Side-chain swaps in a nanobody against ApaG

Target, protein ApaG: MSKDNIDIDVKTQYLAAQSSPEQQQYVFAYTITITNNGSQPVQLLNREWRITDADTKVTRVAGDGVVGQQPQIAPGESFSYTSGTVLATPVGTMEGYYGMTAEDGEAYRVAIPSFRLAVPNILH

Starting nanobody, numbered sequentially along the chain: QLQLVESGGGLVQAGGSLRLSCTASGSTFNMGWFRQGPGKEREFVAVIDWDGSITYYVDSVKGRFTISRDNAKNTLYLQMNSLKSEDTAVYYCAATGFSSYDRSYWGKGTRVTVSS

Backbone model:
Amino acid sequence: MSKDNIDIDVKTQYLAAQSSPEQQQYVFAYTITITNNGSQPVQLLNREWRITDADTKVTRVAGDGVVGQQPQIAPGESFSYTSGTVLATPVGTMEGYYGMTAEDGEAYRVAIPSFRLAVPNILH
Amino acid sequence: QLQLVESGGGLVQAGGSLRLSCTASGSTFNMGWFRQGPGKEREFVAVIDWDGSITYYVDSVKGRFTISRDNAKNTLYLQMNSLKSEDTAVYYCAATGFSSYDRSYWGKGTRVTVSS
């Protein structure tokens, strides 16, 4: 119900200048846009990430808010932020959840669909 | 380890202006300002993303404070205008590094006192 009214868009970017492939450090930025298509305001409280690299190593990250904020997102509005991650491999995935509250104060989770992080033009 | 050093704090009359700086010892991803007033919990003030394209402010400072960064100098700024007594606080610089994206690094703070 509430999850169908929150849209999550993800754009990724490989940061070649910040990466060191010879040291197995591949840096990515991801920009999340959260859009409230519902009729009531919602507040983002926390997030949880599961980050999987190409060697199947999983890193879990959780914490309050995003970029130091717990934004309230009014109906029809969006909140965007950019954060980053470092993979040991040139390809990996991220997935997770945002913890939210609606106007009535009930907590719920919004799934973040799995998305790929990849160095451009990987052939092998 | 990433190190953050704030500067620019001081005593200023209400209605005045002050510019805070924070120099990082290396490249940073997101950076922000937080503050802790007397007897209060530390609160978010402003944040700026790695390339400066996204900024957010706490409502009480919108229109008065401007966050900016100069990545060539690894330096974060907070221009504080129209200062009020409730802006009195220790101001902390915070940043995330590229190799440790969920770990926040904090400076030791710089004190701002706004007198009536």

Every structure and outcome here reflects a computed view of the interface, not a laboratory measurement.

The first variant combined Phe29Tyr and Ile54Leu in the nanobody, and predicted binding was weaker. Phe29 had rested against the target's Leu15, Ala29 and Thr82 to Gly84, and Ile54 against its Ser80. The variant could not be placed reliably, so neither swap could be singled out. The starting design remained the parent sequence.

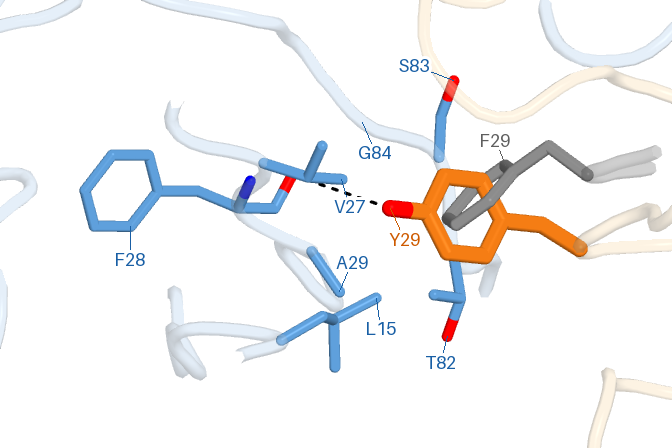
Phe29Tyr near target Leu15, Ala29 and Thr82 to Gly84, with the old side chain gray, the new one orange and target residues blue. The close-ups each come from a single predicted structure, whose polar contacts are dashed; the text goes by what most predictions agree on, which may be fewer bonds.

Phe29His alone was expected to reduce affinity and was dropped. No dependable binding mode emerged, perhaps because the more polar ring was a poor partner for the target's Leu15 and Ala29.

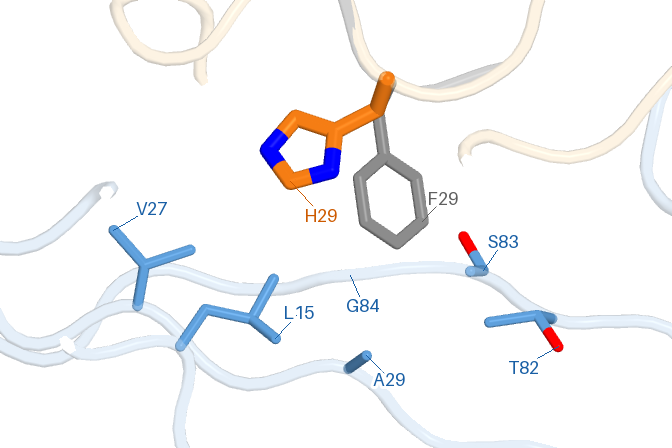
Phe29His laid onto the earlier pose, beside target Leu15, Val27 and Ala29.

Ile54Asn strengthened predicted binding and was carried forward. The asparagine gave up isoleucine's contact with target Ser80 and found no lasting replacement. Elsewhere, however, binder Phe34 reached target Gln69, binder Trp50 met target Ala29, and binder Ser100 hydrogen-bonded to target Ser83, so the benefit may have been indirect.

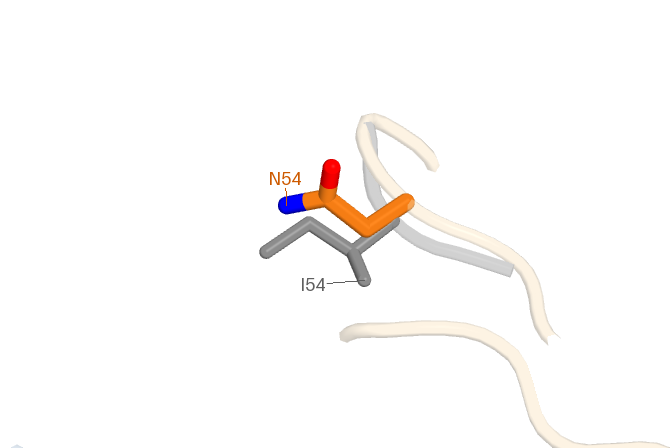
Ile54Asn, with the old binder laid onto the new pose and no target residue near enough to draw.

With Phe29Trp and Asp102Ser together, predicted binding was weaker, and neither was kept. Tryptophan covered much the same patch as phenylalanine. In the parent sequence, Asp102 had hydrogen-bonded to the target's Tyr30, Trp49, Tyr81 and Ser83, whereas serine only grazed its Arg47, Val61 and Ala62. Losing that network was a plausible cause, though not an isolated one.

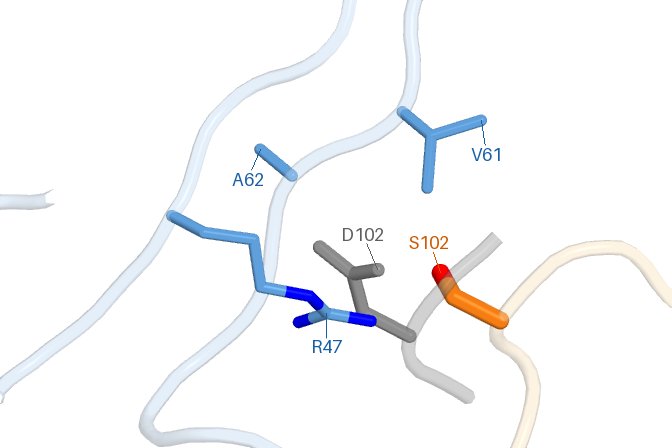
Asp102Ser near target Arg47, Val61 and Ala62, with the old binder laid onto the new pose.

Tyr101Leu left predicted affinity essentially unchanged, so the parent sequence stood. Tyrosine had touched the target's Ile51, Val61 and Met94 and hydrogen-bonded to its Thr85. Leucine lay only against target Gly84 and Thr85, suggesting that the aromatic ring was dispensable.

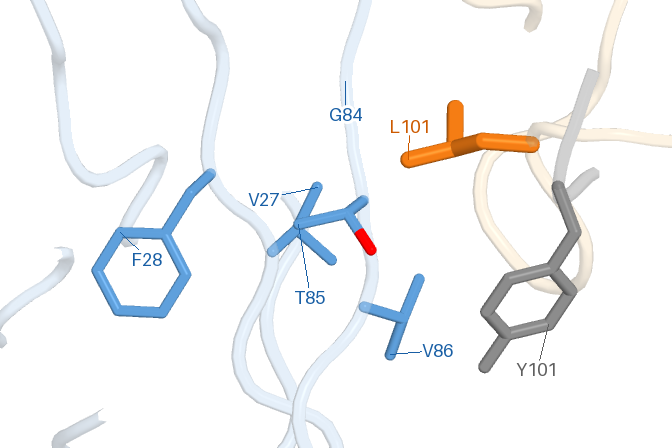
Tyr101Leu near target Gly84, Thr85 and Val86, with the old binder laid onto the new pose.

Ser104Tyr was expected to reduce affinity and was set aside. Serine's hydrogen bond to the backbone of target Gly68 gave way to one with neighbouring Val67, and the ring leaned on both residues. Binder Ser100 and Tyr101 each lost a hydrogen bond, however, so the added bulk may have disturbed the loop.

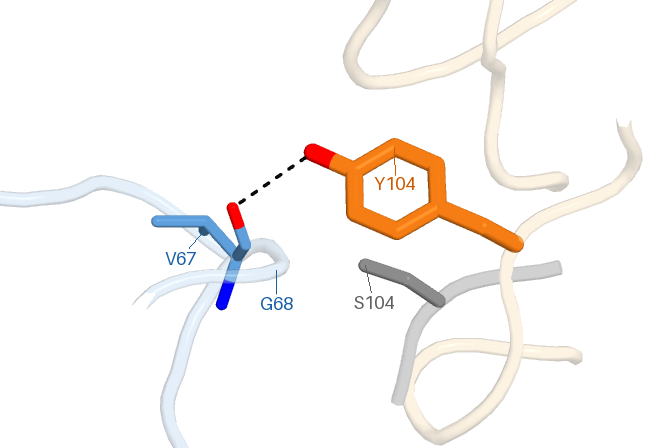
Ser104Tyr beside target Val67 and Gly68.

Asp102Trp made predicted binding much weaker, and aspartate stayed. The variant had no convincing placement on the target. A large indole probably could neither fit where the small carboxylate had sat nor reproduce its hydrogen bonds.

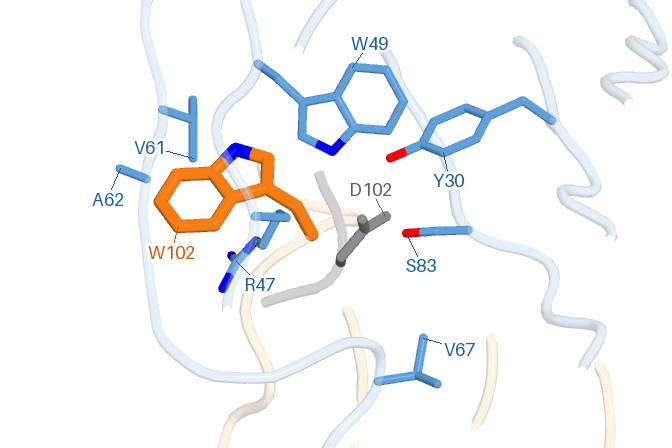
Asp102Trp laid onto the earlier pose, among target Tyr30, Arg47, Trp49 and Ser83.

Ser104Ala was expected to enhance affinity and entered the parent sequence. It traded the hydrogen bond to target Gly68 for nonpolar contact with target Val67. Taken with the tyrosine result, this suggested that the site suited a small hydrophobic group.

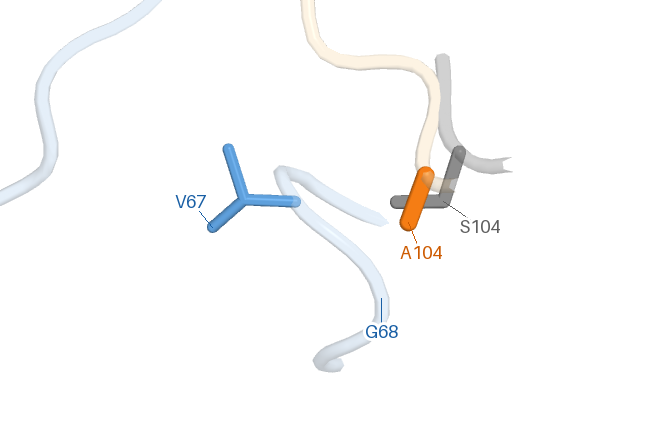
Ser104Ala beside target Val67 and Gly68.

Pairing Trp50Tyr with Arg103Phe gave stronger predicted binding, and both were kept. Tyr50 preserved tryptophan's contact with the target's Leu15, also touched its Ala29 and Thr82, and hydrogen-bonded to its Gln13. Arg103 had only brushed the like-charged target Arg47, whereas Phe103 settled on the uncharged surface of target Val67 and Gly68. Either could have helped, and the whole nanobody also shifted.

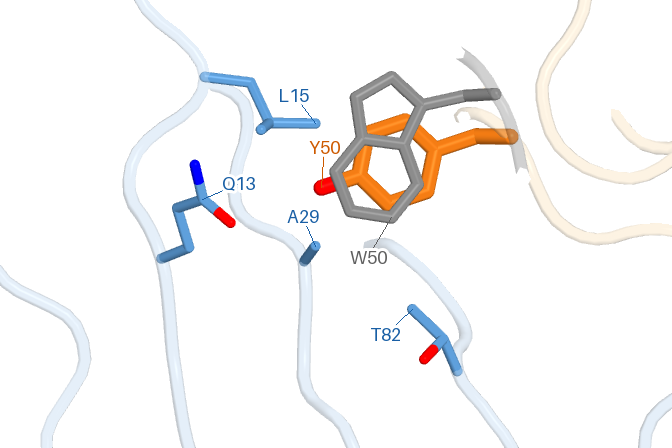
Trp50Tyr among target Gln13, Leu15, Ala29 and Thr82.

Asn54Ile with Ser99Glu was expected to enhance affinity, giving a new parent sequence. Asparagine had scarcely reached target Thr82, while the restored isoleucine lay against target Ser80 and Tyr81. Glu99 touched target Val86, as serine had. Since removing Ile54 had helped earlier, either the shifted pose now suited it or glutamate contributed in a way the contacts did not show.

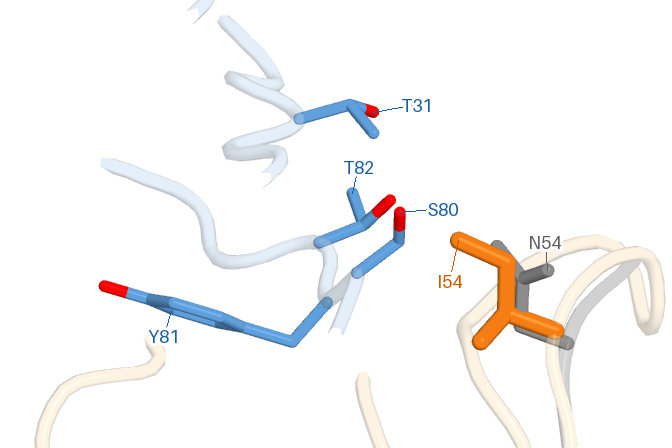
Asn54Ile near target Thr31, Ser80, Tyr81 and Thr82.

For Ile54Thr plus Tyr101Trp, predicted binding was far weaker, and the pair was discarded. Threonine lost isoleucine's hold on target Ser80 and Tyr81. Tryptophan still met target Ile51, Val61 and Thr85, but lacked the hydrogen bonds that Tyr101 had made to target Arg47 and Thr85. Either loss could have mattered.

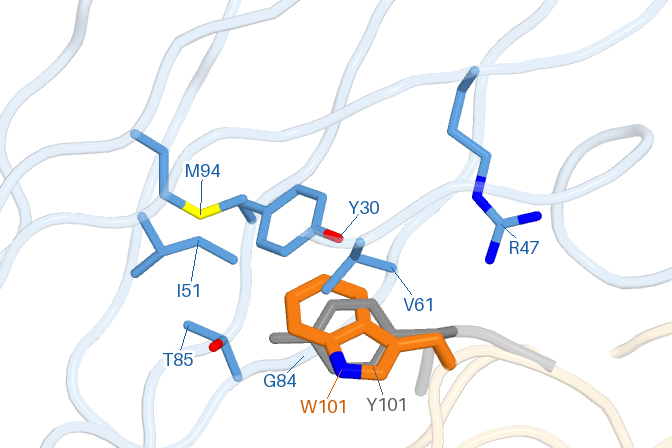
Tyr101Trp among target Tyr30, Arg47, Ile51, Val61 and Thr85.

Asn30Ile was expected to reduce affinity sharply and was not kept. Asparagine had hydrogen-bonded to the backbone of target Thr82, a bond that isoleucine's side chain could not make, although it touched the same residue. Binder Phe29 and Ile54 also lost contacts along that strand, suggesting that the amide had held this part of the interface in register.

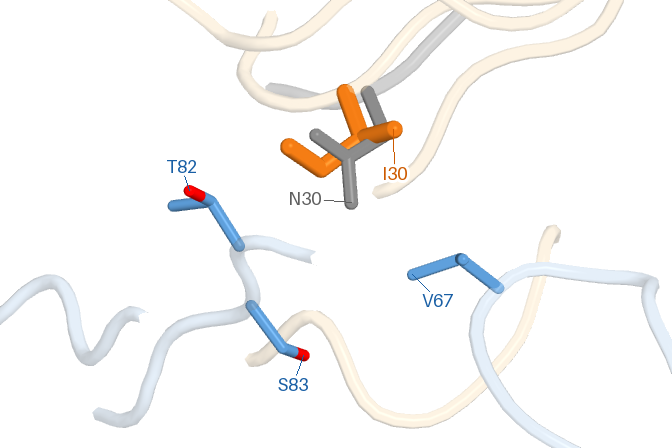
Asn30Ile beside target Val67, Thr82 and Ser83.

Phe29Gln weakened predicted binding greatly, leaving the parent sequence in place. As with histidine, no reliable pose was found. A polar amide was presumably a poor substitute for the ring against target Leu15 and Ala29.

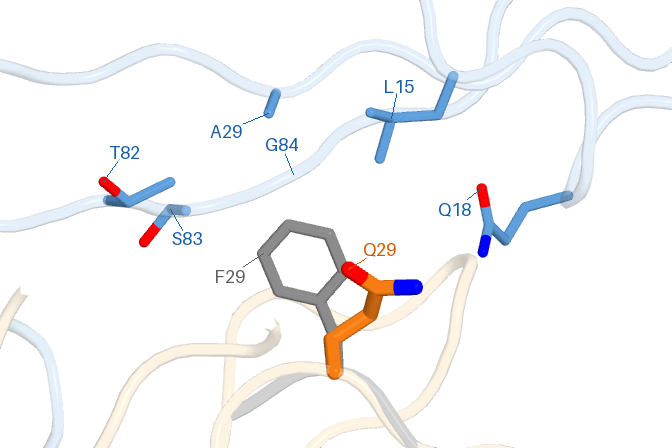
Phe29Gln laid onto the earlier pose, near target Leu15, Gln18, Ala29 and Thr82.

Ile54Tyr and Glu99Met together gave much weaker predicted binding and were dropped. Tyrosine kept the contacts with target Ser80 and Tyr81, and methionine the one with target Val86. Tyr54 gained a hydrogen bond to the backbone of target Ser80 while binder Tyr56 lost its own, an exchange that hardly explained so large a fall.

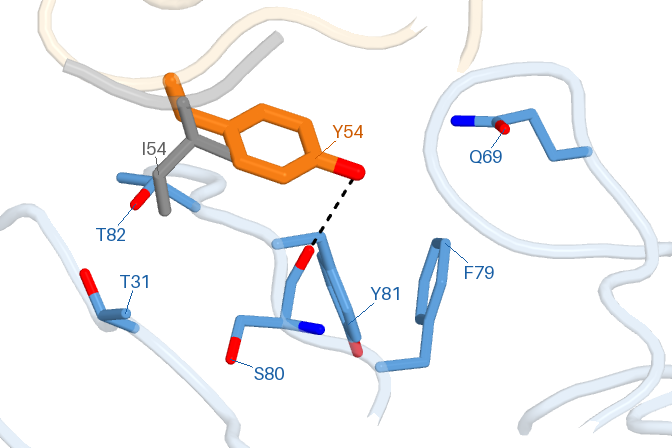
Ile54Tyr near target Phe79, Ser80 and Tyr81.

Combining Ser100Ile with Asp102Leu was expected to reduce affinity severely, and neither was retained. Ser100 had only skimmed target Ser83 and Gly84, but Asp102 formed a salt bridge with target Arg47 in this parent sequence. Losing the charge seemed the likelier cause, although the paired swaps and the lack of a trustworthy pose left that uncertain.

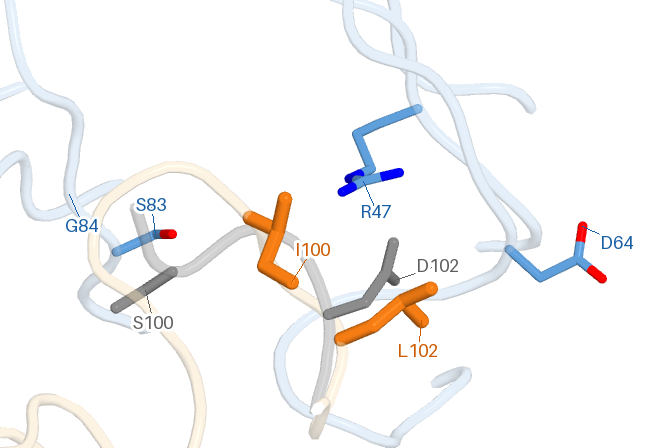
Ser100Ile and Asp102Leu near target Arg47, Asp64, Ser83 and Gly84.

After Phe103Val, predicted binding was far weaker, so phenylalanine stayed. The ring had covered target Val67 and Gly68, whereas valine made no persistent contact. Hydrophobicity apparently counted for little here without sufficient reach.

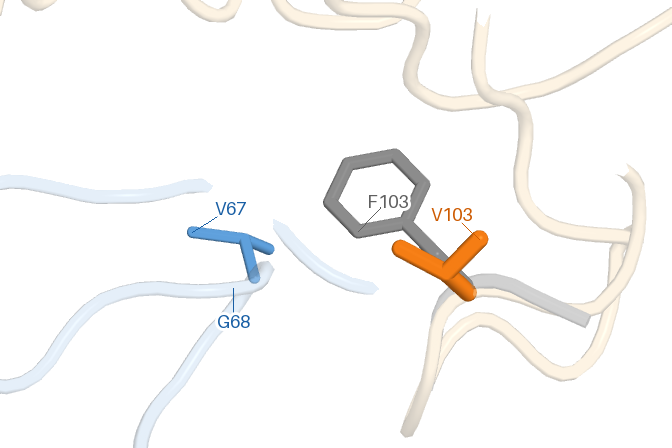
Phe103Val beside target Val67 and Gly68.

Phe29Ile with Tyr101Pro strengthened predicted binding, and both were adopted. Ile29 kept only target Thr82 and Ser83 from phenylalanine's broader patch. Pro101 left tyrosine's site on target Ile51, Val61 and Thr85 to sit against the target's Arg47, Val66, Tyr81 and Ser83, with a main-chain hydrogen bond to its Val67. Binder Phe98 gained another to target Thr85. Proline may have stiffened the loop in a useful shape, but neither swap was tested alone.

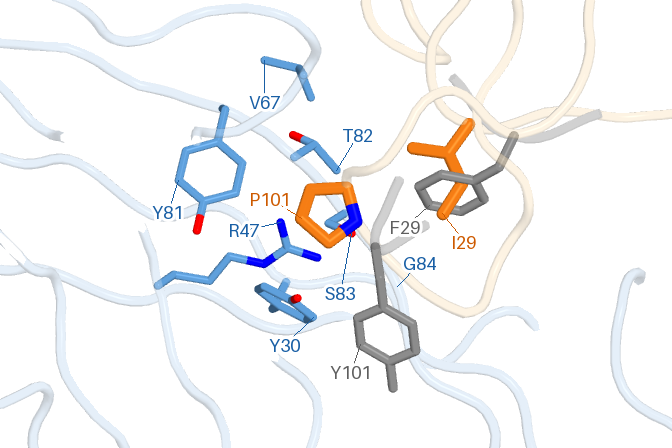
Tyr101Pro and Phe29Ile near target Arg47, Val67, Tyr81, Thr82 and Ser83.

That variant was the best overall, with far stronger predicted binding than the start. It carried Phe29Ile, Trp50Tyr, Ser99Glu, Tyr101Pro, Arg103Phe and Ser104Ala, and its interface was modelled with confidence.

Final sequence: QLQLVESGGGLVQAGGSLRLSCTASGSTINMGWFRQGPGKEREFVAVIDYDGSITYYVDSVKGRFTISRDNAKNTLYLQMNSLKSEDTAVYYCAATGFESPDFAYWGKGTRVTVSS

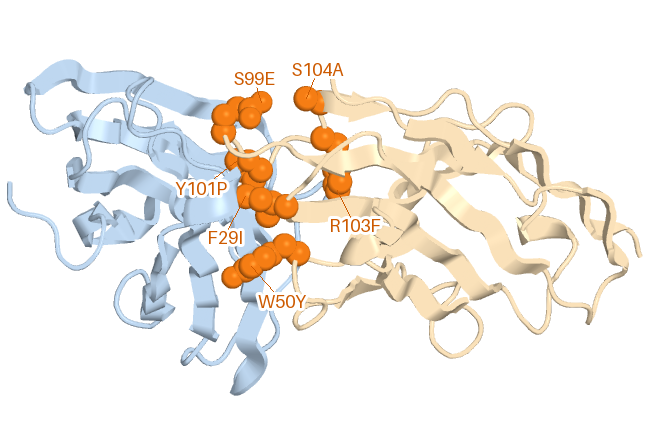
The final complex, with the target pale blue, the binder pale orange and side chains that differ from the start as orange spheres.

Overall, the predictions favored a binder that followed the target strand from Phe79 to Thr85 and covered the loop around its Val67. Binder Asn30, Tyr56 and the main chain of Phe98 hydrogen-bonded to that strand's backbone, while Asp102 paired with target Arg47. Over the target loop, they favored the reach of an aromatic Phe103 beside a small Ala104. They also favored a nonpolar residue at binder position 29, along with Tyr50, Ile54 and Pro101, although these three helped only within paired swaps and the preference at 54 appeared to depend on context. The changes to avoid, by these predictions, were polar side chains at 29, a hydrophobic replacement for Asn30, loss of the carboxylate at 102, a short side chain at 103 and a bulky one at 104.